User: The target is a bacterial polymerase beta nucleotidyltransferase domain-containing protein: MPARLNSLICRLAELPYVDKIILFGSRARGDAQPRSDIDLAVFAPGATSQQWVQLVDLVQEAPTLLAIDLIWYEEAGEELKTKIRQEGKVLYDRSESGAESRKS

The starting design is a 90-residue minibinder: SMRVRELLRILAEDFRELYGPERGYLFFLVLRDVFRREFPGVMSDEEIKEILREAGNNVDEIPPESMRLSEEEYEKIYRIVRRNLRRALQ

Here is the predicted structure of the unmutated complex.
């Protein structure tokens, strides 16, 4: 993953309604070309539509020439959710970012 | 201007990595078009070239026509640059 995307991921992680950010698609599978799109799924079950627009604006502010395809996980169809679960690589998970252990 | 120069450096490094340094003149042409059309007087052609050179792009040799950006690529890059510059220049 391009190093300049780390800054974007950190900014998205600061949004309290973002639970998890998953890379999927060709870059997650390892068969991407250098100019391939970046496919990101964001888990934000508590986000309002207005908050989602805020998140979209932040993604559009990223200073990169790569296209970023952004998916609101909770709004995606089941086929796409299955694809994300099967091939996705976790870029950020609020439960793992130094948060207290969760009940098992 | 400081914010604009840093933005252009970041985008120029991105272009070099994605397209190679030999295509740097093509990015210069996109930037020149954006500044001339949307933000006149903000940046000279030589200032743009200097930033691109500092990021490792070759802006002194025009690559063969077979290496030019497709219309779709040009439009995509143009829109991204315009959007970022608009926000940086508020």
């Amino acid at each position: 993953m391009p190093a300049r995307l780390n800054s974007l991921i950190c900014r998205l992680a600061e949004l309290p309604y973002v639970d998890k950010i998953i890379l999927f698609g060709s870059r997650a599978r390892g068969d991407a070309q250098p100019r391939s799109d970046i496919d990101l799924a964001v888990f934000a079950p508590g986000a309002t539509s207005q908050q989602w627009v805020q998140l979209v604006d932040l993604v559009q502010e990223a200073p990169t020439l790569l296209a970023i395809d952004l998916i609101w996980y909770e709004e995606a169809g089941e086929e796409l959710k299955t694809k994300i679960r099967q091939e996705g690589k976790v870029l950020y998970d609020r439960s793992e970012s130094g948060a207290e252990s969760r009940k098992s | 201007s400081m914010r604009v120069r840093e933005l252009l450096r970041i985008l120029a490094e991105d272009f070099r990595e994605l397209y190679g340094p030999e295509r740097g003149y093509l990015f210069f042409l996109v930037l020149r078009d954006v500044f001339r059309r949307e933000f006149p007087g903000v940046m000279s052609d030589e200032e743009i070239k200097e930033i691109l050179r500092e990021a490792g792009n070759n802006v002194d040799e025009i690559p063969p026509e077979s290496m030019r950006l497709s219309e779709e690529e040009y439009e995509k890059i143009y829109r991204i640059v315009r959007r970022n510059l608009r926000r940086a220049l508020q």

How does it sit?

Expert: All structures and outcomes here are computed, with no affinity measurements behind them. Binder helices 1 and 4, with F27 from helix 2, meet the target loop spanning P63 to A67. Charged and polar target residues, including R4, R35, Q60 and E61, border this largely nonpolar patch.

User: What does L11A do? L11, in helix 1, rests against target P63, T64 and L65.

Expert: Predicted binding is weaker, and no reliable pose emerges. Alanine is probably too short to cover those residues as leucine does.

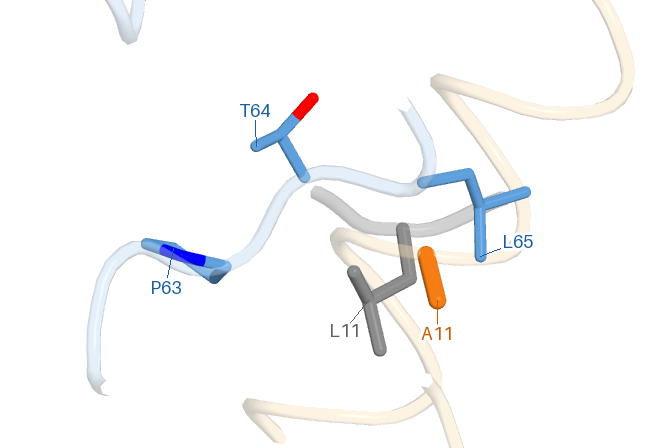
L11A beside target P63, T64 and L65, with the old side chain gray, the new orange and target residues blue. The close-ups each come from a single predicted structure, whose polar contacts are dashed; a bond that most other predictions lack is treated as absent in the text.

User: What about F15S with Y19W? In helix 1, F15 touches target L65 and Y19 touches target R35.

Expert: The pair is disfavored by the calculation, and its placement is uncertain. Serine gives up a nonpolar ring while tryptophan adds bulk, and either could be responsible.

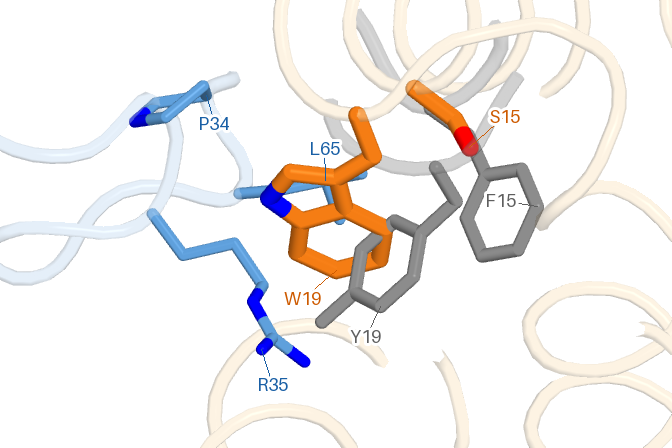
F15S and Y19W with target P34, R35 and L65.

User: And Y19E, replacing that ring against target R35 with an acid?

Expert: It is expected to hurt, with no dependable pose. Glutamate could in principle pair with arginine, but tyrosine's shape and packing may matter more here.

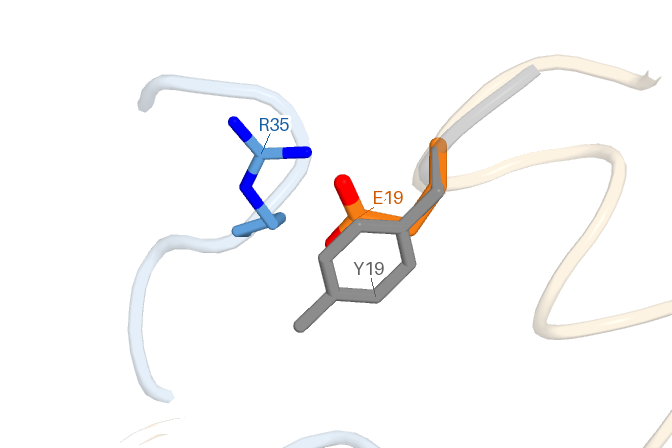
Y19E overlaid on the parent's pose, near target R35.

User: F27 in helix 2 contacts target L65. How does F27Y fare?

Expert: It is predicted to be tolerated, performing about like the parent, which stays. Y27 still lies against target L65, so the shared ring seems sufficient and the hydroxyl offers no evident gain.

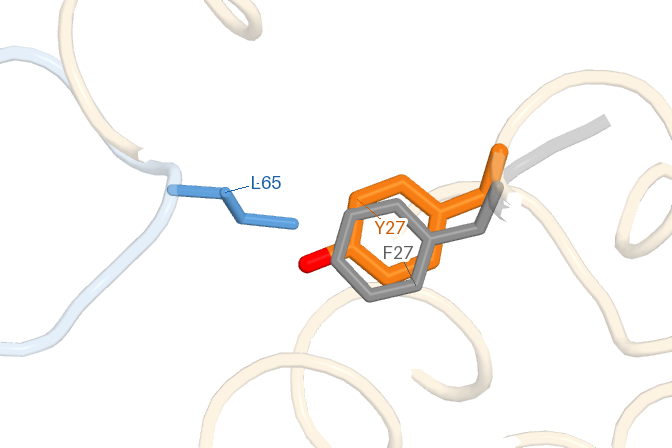
F27Y beside target L65.

User: Consider L18W. This helix 1 leucine touches target R35 and L66, and its backbone hydrogen-bonds to R35.

Expert: The change is predicted to weaken binding, leaving the pose unresolved. The large indole may not fit between those target loops.

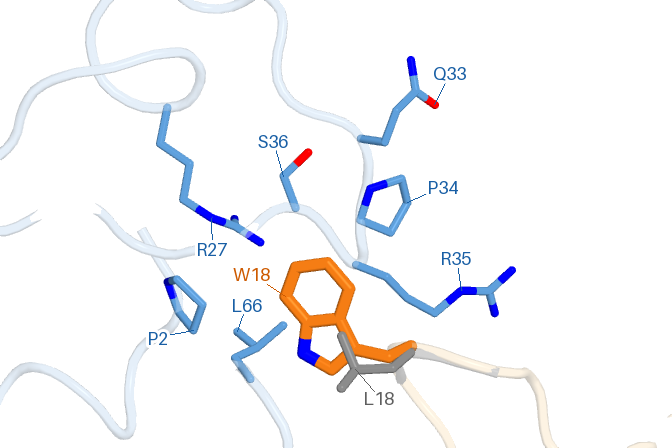
L18W overlaid on the parent's pose, near target P34, R35 and L66.

User: What happens with I80L, where helix 4 meets target L65?

Expert: The calculation disfavors it and finds no convincing placement. The two side chains are equal in size, so isoleucine's branching near the backbone may be what fits.

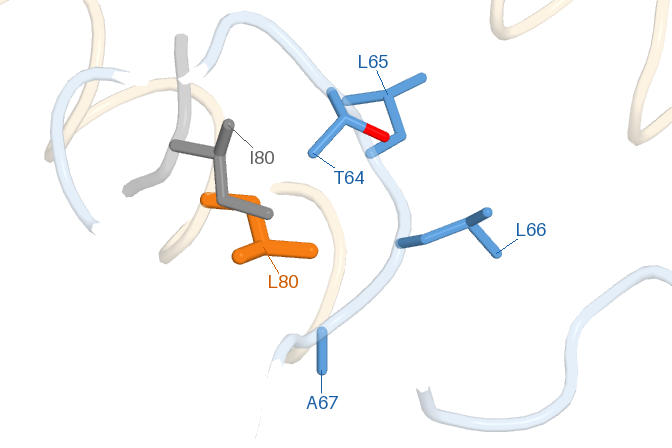
I80L with target T64 through A67.

User: How about L18F with I77L? L18 sits against target R35 and L66, while I77 in helix 4 only grazes target L65.

Expert: Together they are predicted to be damaging, and the pose is uncertain. As with tryptophan, a ring at 18 may crowd the site, though I77L could contribute.

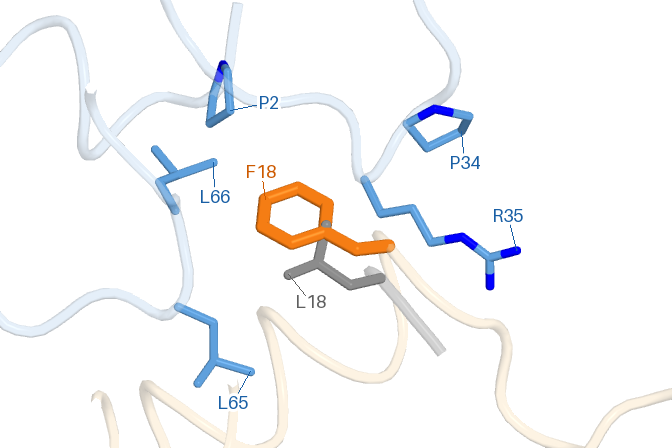
L18F near target P34, R35, L65 and L66.

User: And F15I with R83K? F15 touches target L65, and R83 in helix 4 touches target Q60.

Expert: Binding is predicted to be weaker, without a trustworthy pose. Both changes keep the general chemistry but alter shape and reach, and their effects cannot be separated.

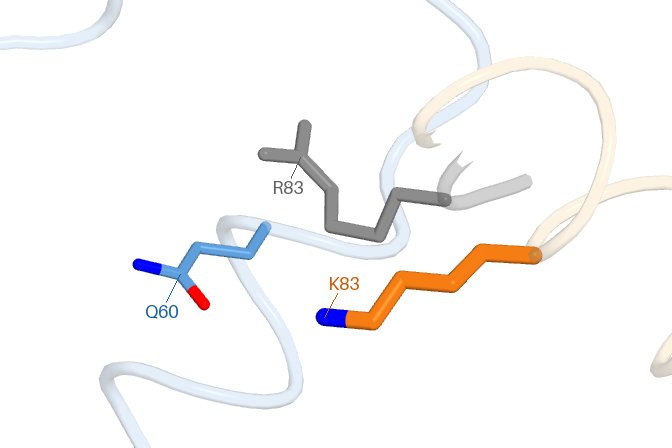
R83K beside target Q60.

User: N84 in helix 4 just brushes target E61, A62 and P63. What does N84L do?

Expert: It is strongly favored by the calculation, and this design becomes the parent. L84 settles against target E61 and P63. Leucine probably suits the proline ring and glutamate's carbon stem better than a polar amide, which is costly to shield from water.

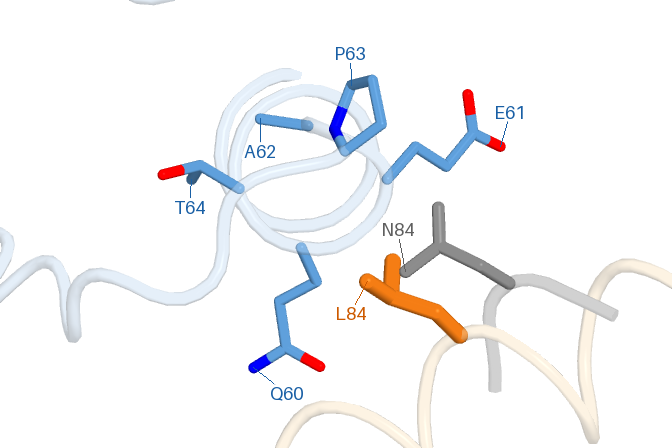
N84L with target Q60 through T64.

User: What about D14E in helix 1? D14 lies against target R4, forms a salt bridge with it, and hydrogen-bonds to target T64 and the L65 backbone.

Expert: It is predicted to strengthen binding and is carried forward. E14 keeps those interactions and adds packing against target T64. Binder L7 now meets target P63, and binder L18 meets target P34. The extra methylene may let the helix seat more closely while preserving the polar bonds.

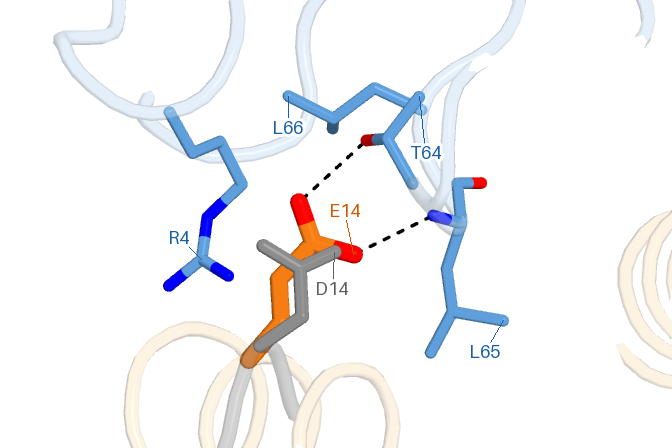
D14E with target R4, T64, L65 and L66.

User: And E14R, reversing the charge that engages target R4, T64 and L65?

Expert: Predicted binding is far weaker. R14 touches target R4 and L65, but the salt bridge and hydrogen bonds vanish and two positive charges sit together. Binder L7, L11 and L18 also lose target P63, T64 and P34, respectively. Repulsion and the missing hydrogen-bond acceptor probably both contribute.

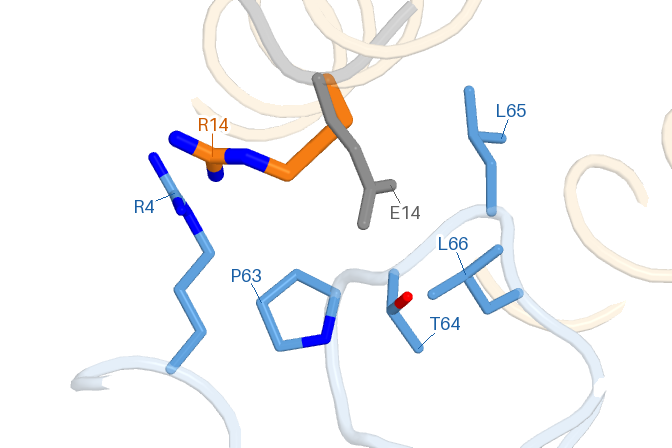
E14R with target R4 and P63 through L66.

User: What of E14P with L84M? E14 makes those polar bonds, and L84 rests on target E61.

Expert: The pair is expected to hurt badly, and no credible pose emerges. Proline removes the acid and may distort helix 1, but methionine's share is unknown.

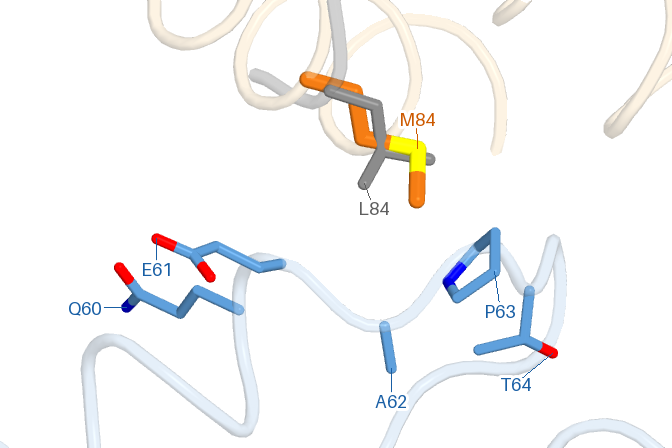
L84M with target Q60 through T64.

User: How do L29E in helix 2 and I62V in a binder loop fare? Neither original residue consistently touches the target.

Expert: The pair is predicted to be advantageous, and this design becomes the parent. Neither new residue makes steady target contact either, so the contacts do not explain the gain, and neither change alone can be credited.

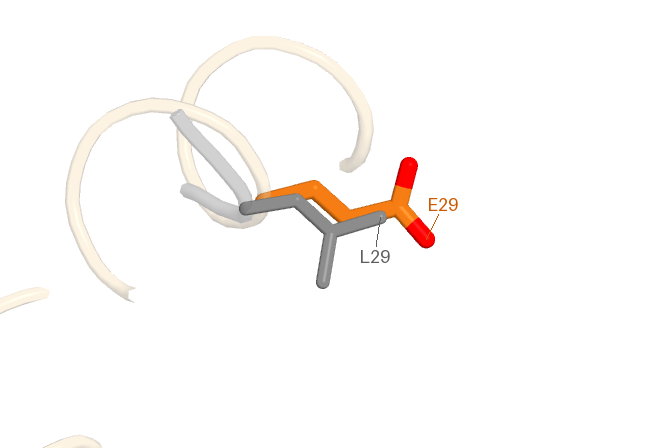
L29E, with no target residue close enough to draw.

User: And E14S with V81G? E14 bonds to target R4, T64 and L65, while V81 in helix 4 lightly touches target L65.

Expert: The calculation strongly disfavors them. S14 only skims target L65, and G81 makes no lasting contact. Serine lacks glutamate's charge and reach, and glycine may also loosen helix 4.

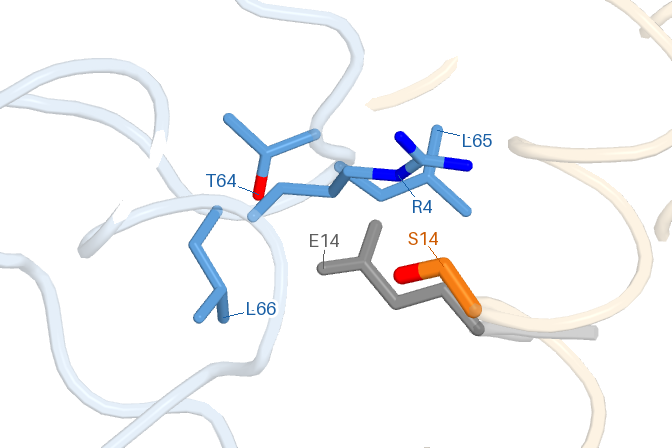
E14S with target R4, T64, L65 and L66.

User: What about E14T with E73D? E14 makes the same bonds, and E73 in helix 4 forms a salt bridge with target R35.

Expert: They are predicted to weaken binding greatly. T14 touches only target L65, and D73 has no steady partner. Binder L7, L11 and L18 lose target P63, T64 and P34, respectively. Threonine is uncharged and aspartate may be too short, so either lost salt bridge could matter.

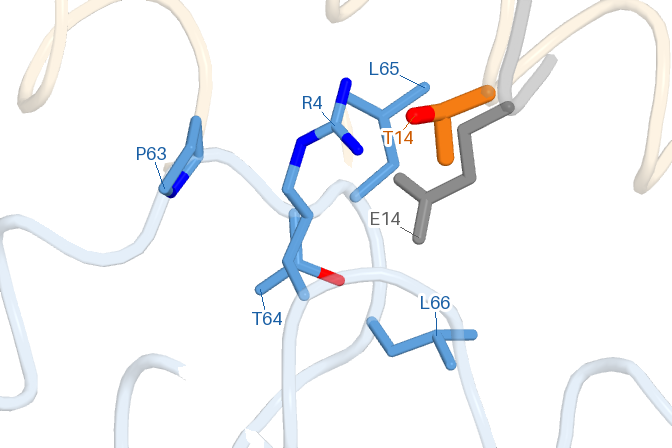
E14T with target R4 and P63 through L66.

User: And E14D, shortening the acid that meets target R4, T64 and L65?

Expert: Predicted binding is much weaker. D14 keeps the salt bridge and both hydrogen bonds, but no longer packs against target R4 or T64, and binder L7 loses target P63. This suggests that length matters as well as charge. The drop exceeds the earlier gain from D14E, though the parent now also carries L29E and I62V.

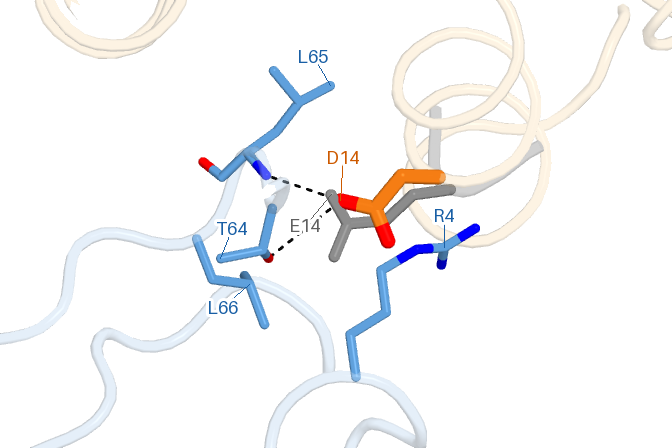
E14D with target R4, T64, L65 and L66.

User: Which design is best overall?

Expert: The one combining N84L, D14E, L29E and I62V, which has a confidently modelled interface and far stronger predicted binding than the start: SMRVRELLRILAEEFRELYGPERGYLFFEVLRDVFRREFPGVMSDEEIKEILREAGNNVDEVPPESMRLSEEEYEKIYRIVRRLLRRALQ

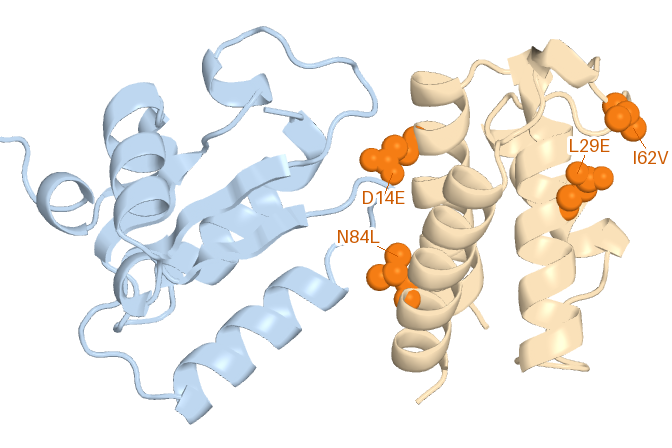
The final complex, with the target pale blue, the binder pale orange and changed side chains as orange spheres.

User: What does this target want from a binder?

Expert: The predictions favor well-fitted nonpolar side chains around target P63 to L66: leucine at binder 11, isoleucine at 80, and phenylalanine or tyrosine at 27. F15 belongs to this patch too, though it is only changed in pairs. Leucine at 84, against target E61, gives the largest predicted gain. At 14 they favor glutamate, which pairs with target R4 and hydrogen-bonds to the loop while packing against it.

Around target R35, they favor keeping binder L18 and Y19. Binder E73, K76 and R87 add modelled salt bridges to target R35, D37 and D57/E61, respectively, but their individual worth is not isolated.

The predictions argue against shortening or reversing the charged side chain at 14, trimming L11, putting a bulky ring at 18 or an acid at 19, and assuming that leucine can stand in for I80.